# Side-chain changes in a minibinder against a YCII-related protein

The starting design is a helical minibinder of 78 residues, modelled against a YCII-related domain-containing protein from Acidobacteriaceae. Every structure and binding verdict below comes from computation, not experiment.

Target sequence: MPVPEEILPTDQTGPTPDSRPANIPRNLKPYFLCFLVKGPKWDEPEGAETLMPAQLAFLRDQIEWRRYKLAGPVTAAGDIVGFSILEAADAAAALALANQDPAVLAGRVNAQILPAILPSLDTLKIEFPTRR

Starting design: SELTKEEDKKLLDIYNDTKSPPAVFLILQMIYAKKHGIKSLYDLSEKDKKEIIRLGKKFFKKHGIDASGFDYKKEFNN

Structure prediction before any mutation:
């Protein structure tokens, strides 16, 4: 009877040599990509003047809470109008967070969440004006 | 500081939509931070963390949600 191969004789409980391929960053972390896509109320004129300040405040708050790592508008023509990168426990948590965006709540955009792996964004600096 | 009926309803709706204790706990943290004027992660005291965990556990128990594998303290790490 052959011995199962799943028990590897060279895999000790101690540290293993770095066997990752060359040219791959060593500081990879899981993230979620968030795309804001035009929603059913994209063209709704009512409330537009208060919605953008509320969305910007939401995004700043989440960046300062380190739940959003970055966010910005997508400047290309088309239905994708926003892009952000989130750190969350799972896709459901990322989507629940993105769905708190005032523009999503108002139906102006819908959030779409994709899992991704990127080099760590922990040291990224985003400059905001002083809060008043 | 107990959750209001409105806050409890919001969290229950999140759970029913996601079936995700992490999603619920994230929204609970947002509700708590807004209610207590906490603007950033650096302003979140250990007392606040303990209170948020207490509220989360009470919510899950009240609504019969199994969160036994959920690591509450890990959710406050960046």
């Amino acid at each position: 009877m052959p011995v199962p191969e799943e028990i590897l004789p060279t895999d000790q409980t101690g540290p293993t040599p770095d066997s990752r391929p060359a040219n791959i960053p060593r500081n990879l972390k899981p993230y979620f990509l968030c795309f804001l896509v035009k929603g059913p109320k994209w063209d709704e004129p009512e409330g537009a003047e208060t919605l953008m300040p509320a969305q910007l405040a939401f995004l700043r708050d989440q960046i300062e809470w380190r739940r959003y790592k970055l966010a910005g508008p997508v400047t290309a023509a088309g239905d994708i109008v926003g892009f952000s990168i989130l750190e969350a426990a799972d896709a459901a948590a990322a989507l629940a967070l993105a769905n708190q965006d005032p523009a999503v709540l108002a139906g102006r955009v819908n959030a779409q969440i994709l899992p991704a792996i990127l080099p760590s964004l922990d040291t990224l600096k985003i400059e905001f004006p002083t809060r008043r | 500081s107990e959750l209001t009926k409105e806050e409890d309803k919001k969290l229950l709706d999140i759970y029913n939509d996601t079936k995700s204790p992490p999603a619920v706990f994230l929204i609970l943290q947002m509700i708590y931070a807004k209610k207590h004027g906490i603007k950033s992660l650096y302003d979140l005291s250990e007392k606040d963390k303990k209170e948020i965990i207490r509220l989360g556990k009470k919510f899950f128990k009240k609504h019969g949600i199994d969160a036994s594998g959920f690591d509450y303290k890990k959710e406050f790490n960046n």

The binder's second helix lays Ala23, Leu26, Ile27 and Met30 along a target helix bearing Ala93, Ala96, Leu97 and Gln100. Binder Lys10, Ser20 and Gln29 hydrogen-bond to target Gln100, Asp90 and Arg67, respectively, while the loop after the second helix covers target Trp65 and Arg66. Each step changes the reference, meaning the best design so far.

## 1. I27K

Following I27K, the complex is predicted to be less stable, and the reference stays. Ile27, in the binder's second helix, packs against target Ala96 and Gln100. With lysine, no reliable binding position emerges, probably because a charged side chain suits this close packing poorly.

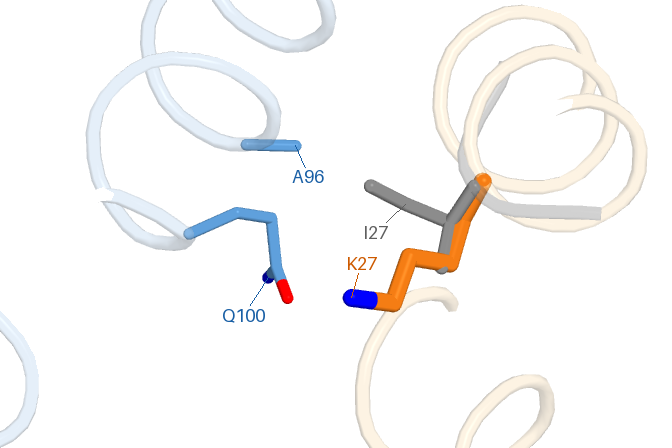
I27K overlaid on the reference pose by target Ala96 and Gln100, with the old side chain gray, the new orange and target residues blue. Here and below, any dashes link polar atoms that lie close in one sampled model; the text goes by what most predictions agree on, which may be fewer bonds.

## 2. K10E

One would expect the K10E variant to bind more tightly, and it becomes the reference. Glutamate gives up the first helix's hydrogen bond to target Gln100 and finds no lasting partner. Binder Pro22 and Ala23, however, gain packing against target Asp90 and Ala92, respectively, suggesting that the binder settles more closely there.

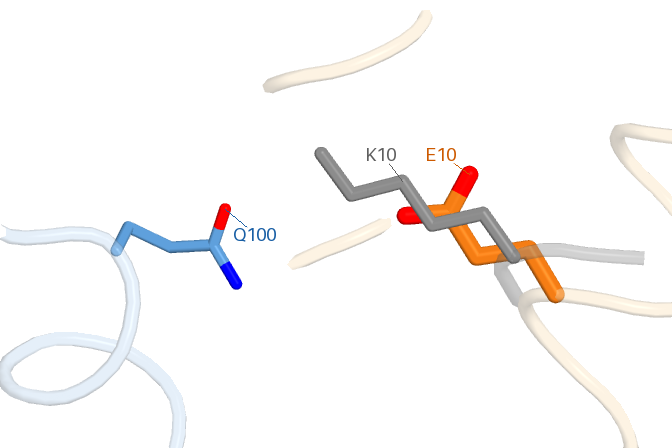
K10E near target Gln100.

## 3. I27K

As I read the prediction, I27K on this new reference is a large loss for binding, and it is discarded. Replacing the isoleucine that rests on target Ala96 and Gln100 again leaves no credible pose, so both backgrounds appear to need its nonpolar packing.

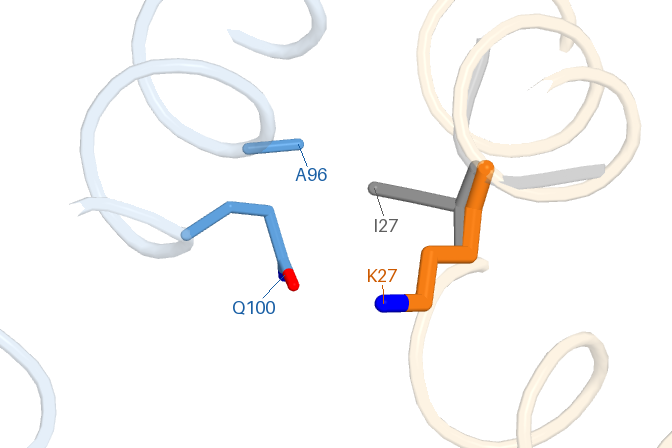
I27K overlaid on the reference pose by target Ala96 and Gln100.

## 4. L26Q+L41P

Following L26Q+L41P, the modelled complex is far less stable, and neither change is kept. Binder Leu26 lies against target Arg67 and Leu97, and loop residue Leu41 against target Trp65 and Arg66. The variant cannot be placed confidently. Glutamine's polarity or proline's backbone restriction could be responsible, but this step cannot separate them.

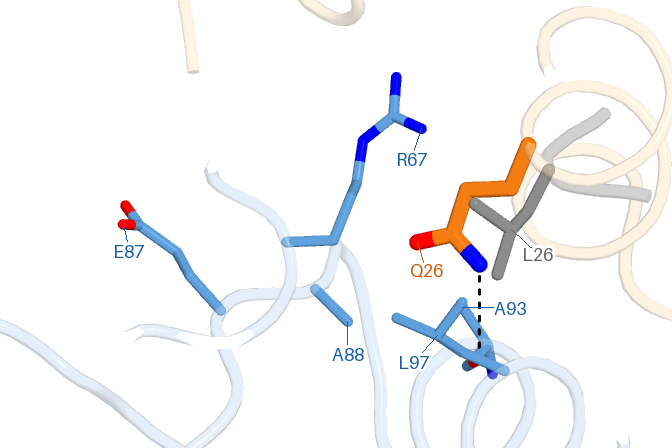
L26Q among target Arg67, Ala93 and Leu97.

## 5. M30W

One would expect the M30W variant to bind far more weakly, so methionine stays. Met30, further along the second helix, touches target Gln100. Tryptophan yields no dependable pose, perhaps because its rigid rings cannot fit where a flexible chain does.

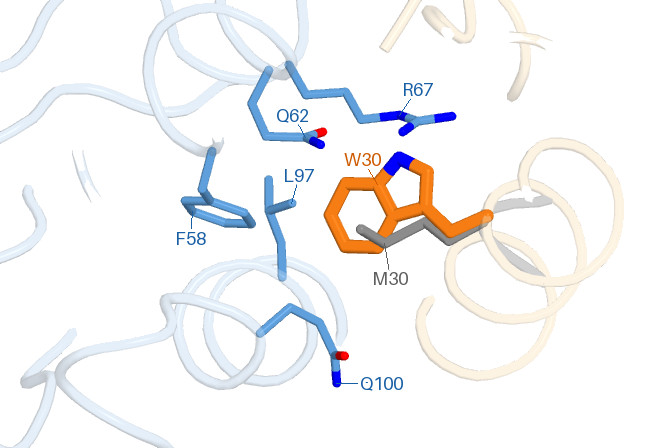
M30W overlaid on the reference pose by target Phe58, Leu97 and Gln100.

## 6. L44V+N78L

To my eye, L44V+N78L is computationally neutral for binding, and the reference stands. Valine preserves the binder loop's contact with target Trp65. At the binder's C terminus, Asn78 only grazes target Arg66, Lys69 and Glu87, whereas leucine packs against Glu87. Binder Tyr42 also gains contact with Arg66, without net benefit.

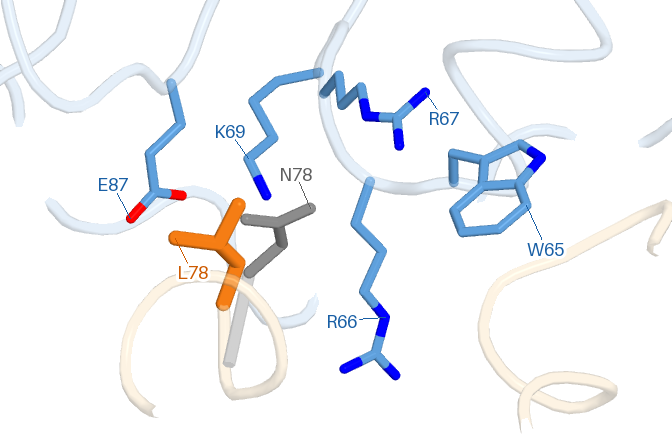
N78L near target Arg66, Lys69 and Glu87.

## 7. A23R

Following A23R, the predicted complex is far less stable, and the change is dropped. Ala23, early in the second helix, sits against target Ala92 and Ala93. Facing alanines let helices approach closely, so arginine probably lacks room. No convincing pose remains.

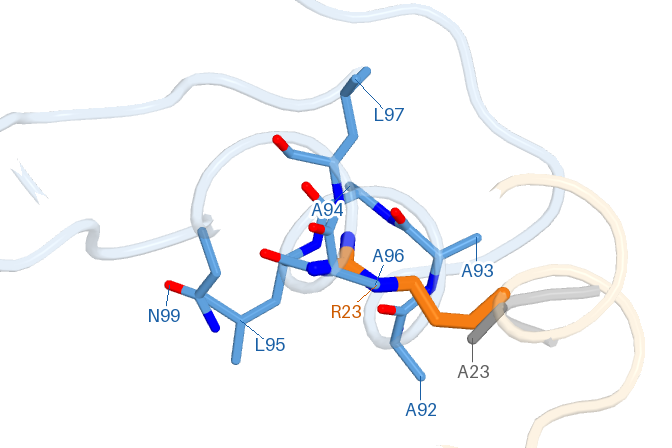
A23R overlaid on the reference pose by target Ala92, Ala93 and Ala96.

## 8. S20N+A23K

One would expect the S20N+A23K variant to bind far more weakly, and it is set aside. It alters both the loop serine that hydrogen-bonds to target Asp90 and the alanine facing target Ala92 and Ala93, leaving its placement uncertain. Crowding by lysine would echo the arginine result, although asparagine may contribute.

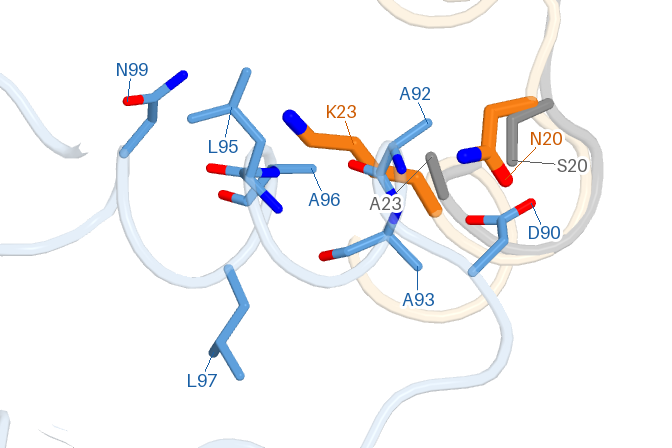
S20N+A23K overlaid on the reference pose by target Asp90, Ala92 and Ala93.

## 9. M30S

I read M30S as a large predicted loss, and the reference holds. Serine is probably too short to reproduce methionine's packing on target Gln100, and no trustworthy pose results. Together with tryptophan, this suggests a need for a medium-sized nonpolar chain.

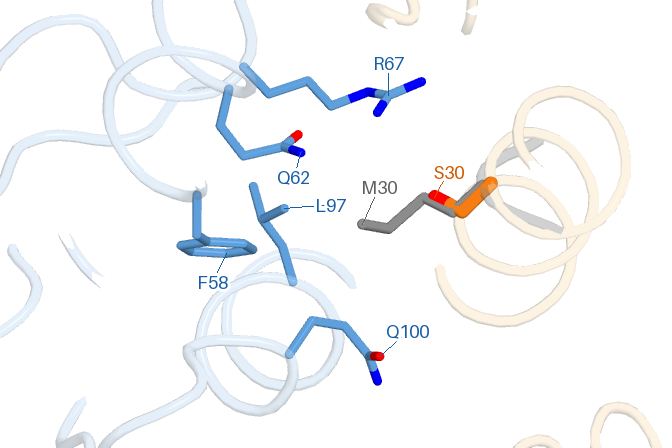
M30S overlaid on the reference pose by target Leu97 and Gln100.

## 10. N78Y

Following N78Y, the computed complex is less stable, so asparagine stays. Where asparagine merely brushes the target, the terminal tyrosine packs against target Arg66, Glu87 and Ala88 and hydrogen-bonds with Arg66 and Ala89, in each case involving backbone atoms. Binder Leu41 meanwhile loses Arg66, which may outweigh these additions.

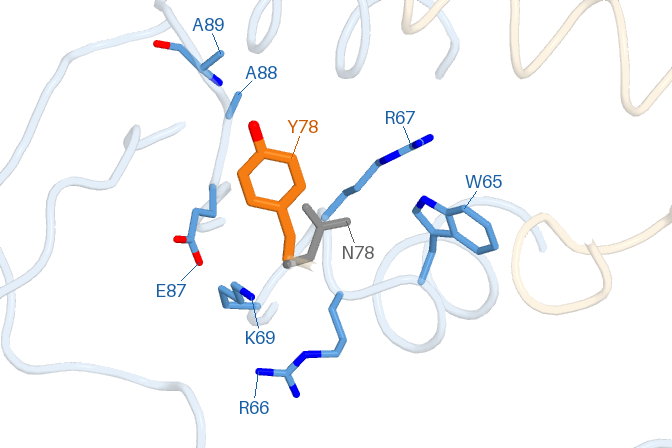
N78Y beside target Arg66, Glu87, Ala88 and Ala89.

## 11. L26F

One would expect the L26F variant to bind far more weakly, and it is not kept. Phenylalanine is nonpolar like leucine, yet gives no reliable pose. The space beside target Arg67 and Leu97 seems to select for shape as well as hydrophobicity.

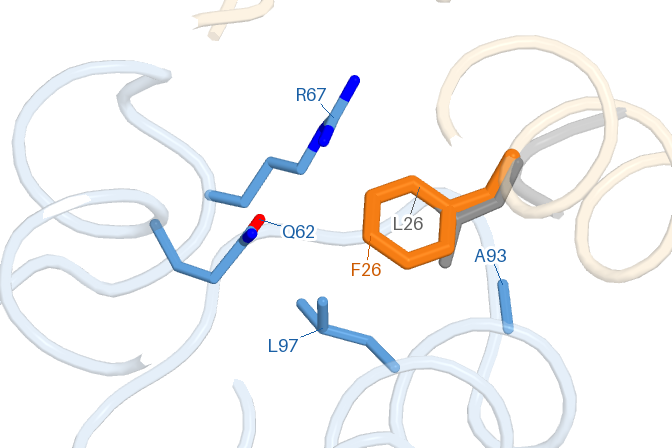
L26F overlaid on the reference pose by target Arg67, Ala93 and Leu97.

## 12. L41Q

In my view, L41Q is a predicted gain for binding, and it enters the reference. Glutamine packs against target Trp65 and Arg66 just as leucine does, so the contacts do not explain the improvement. An amide may simply suit a loop position beside a charged arginine.

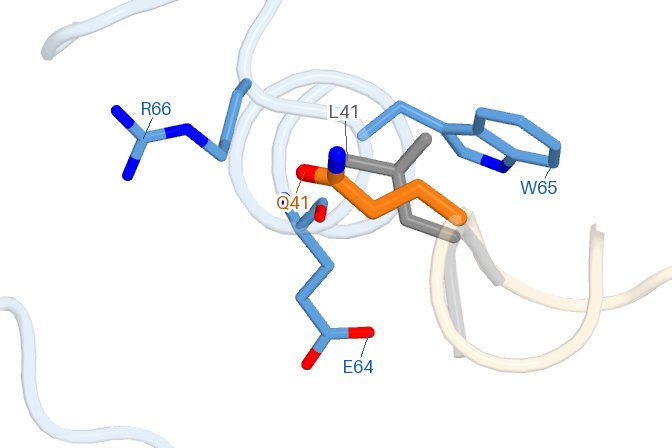
L41Q beside target Glu64, Trp65 and Arg66.

## 13. L26M

Following L26M, the modelled complex is less stable, and leucine is retained. Methionine keeps target Arg67 and Leu97 and also reaches Ala93 and Ala96, but binder Ala23 loses target Ala92. The longer chain may disturb the close fit one helical turn away.

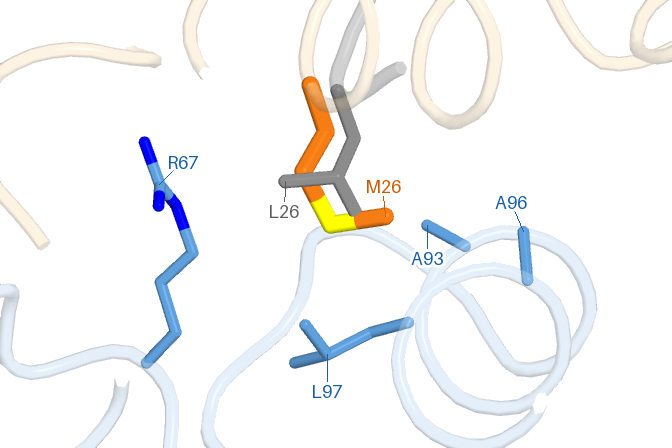
L26M among target Arg67, Ala93, Ala96 and Leu97.

## 14. K47E

One would expect the K47E variant to bind about as tightly, so the reference is unchanged. Neither side chain at this third-helix position holds a contact with the target, which probably explains why reversing the charge matters little.

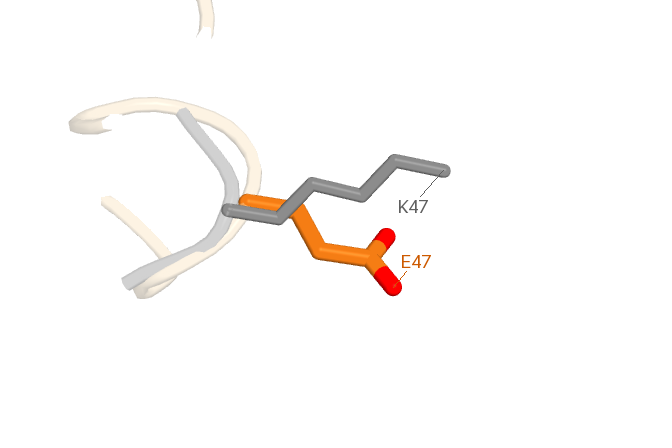
K47E, with no target residue close enough to be drawn.

## 15. E75Y

I take E75Y to be a predicted loss, and it is discarded. In the binder's fourth helix, glutamate skims target Ala89, while tyrosine skims Arg67 instead. Binder Asn78 gains packing on target Glu87. These marginal contacts do not account for the decline.

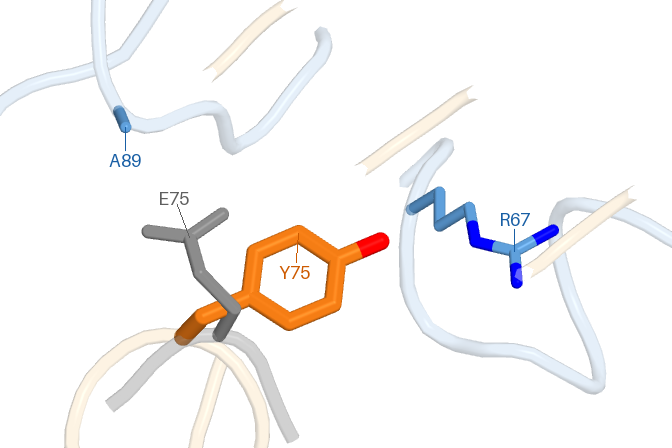
E75Y near target Arg67 and Ala89.

## 16. A23L

Following A23L, the predicted complex is far less stable, and alanine stays. Leucine, like arginine, leaves no dependable pose against target Ala92 and Ala93. Because leucine is uncharged, size is the likeliest common cause.

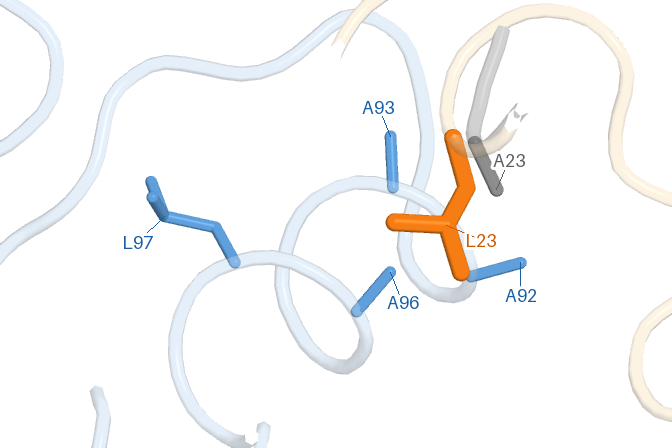
A23L overlaid on the reference pose by target Ala92 and Ala93.

## 17. I14L+D17K

One would expect the I14L+D17K variant to bind far more tightly, and it becomes the reference. Neither original first-helix residue holds a target contact. Leu14 now grazes target Ala96, while Lys17 has no steady partner. This scarcely explains so large a gain. Altered helix packing or charge may help, but neither change can be credited alone.

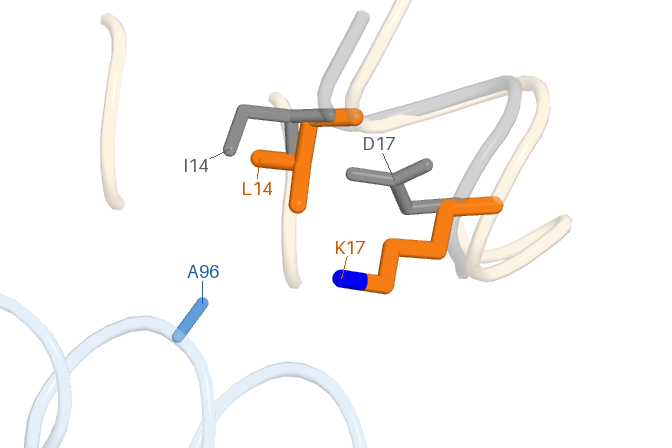
I14L+D17K near target Ala96.

## 18. L26A

As I see it, L26A is a large predicted loss, and the reference stays. Leu26 now spans target Arg67, Ala93 and Leu97, whereas alanine reaches only Leu97. The shortened side chain presumably leaves a gap in the interface.

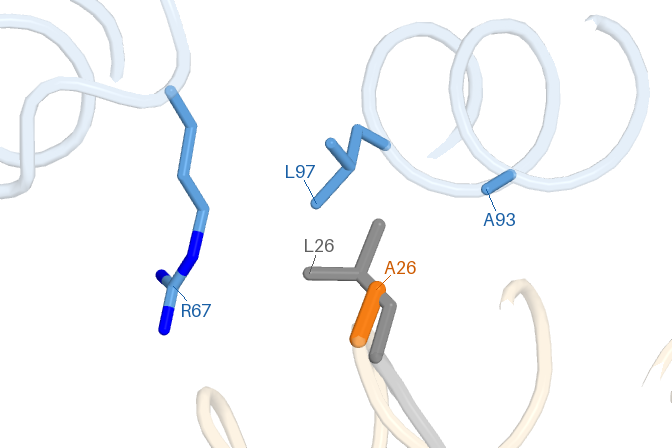
L26A among target Arg67, Ala93 and Leu97.

## The resulting design

The best design carries K10E+I14L+D17K+L41Q. Its modelled interface is confident, and it is predicted to bind far better than the starting design.

Final sequence: SELTKEEDKELLDLYNKTKSPPAVFLILQMIYAKKHGIKSQYDLSEKDKKEIIRLGKKFFKKHGIDASGFDYKKEFNN

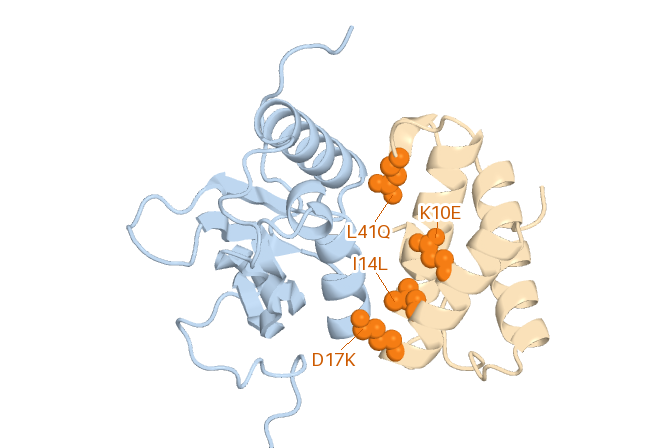
The final complex, with the target pale blue, the binder pale orange and side chains that differ from the start as orange spheres.

## What the target wants from a binder

The predictions favor a closely fitted, nonpolar face on the binder's second helix. Position 23 should stay small, with alanine against target Ala92 and Ala93. Position 26 prefers leucine against target Arg67, Ala93 and Leu97, over smaller, longer or aromatic alternatives. Ile27 suits target Ala96 and Gln100, and Met30 suits Leu97 and Gln100.

Around this core, the final model keeps hydrogen bonds from binder Ser20 to target Asp90 and from binder Gln29 to target Arg67, neither tested alone. Binder Ala33, Ile38, Lys39, Gln41 and Leu44 gather around target Trp65, with glutamine preferred over leucine at 41. On the binder's first helix, the predictions favor Glu10 and the pairing of Leu14 with Lys17, despite little direct contact.

They argue against bulk at binder position 23, lysine at 27, much larger or smaller residues at 30, and tyrosine at 75 or 78. Extra contacts are no assurance of better predicted binding, especially when they displace existing packing.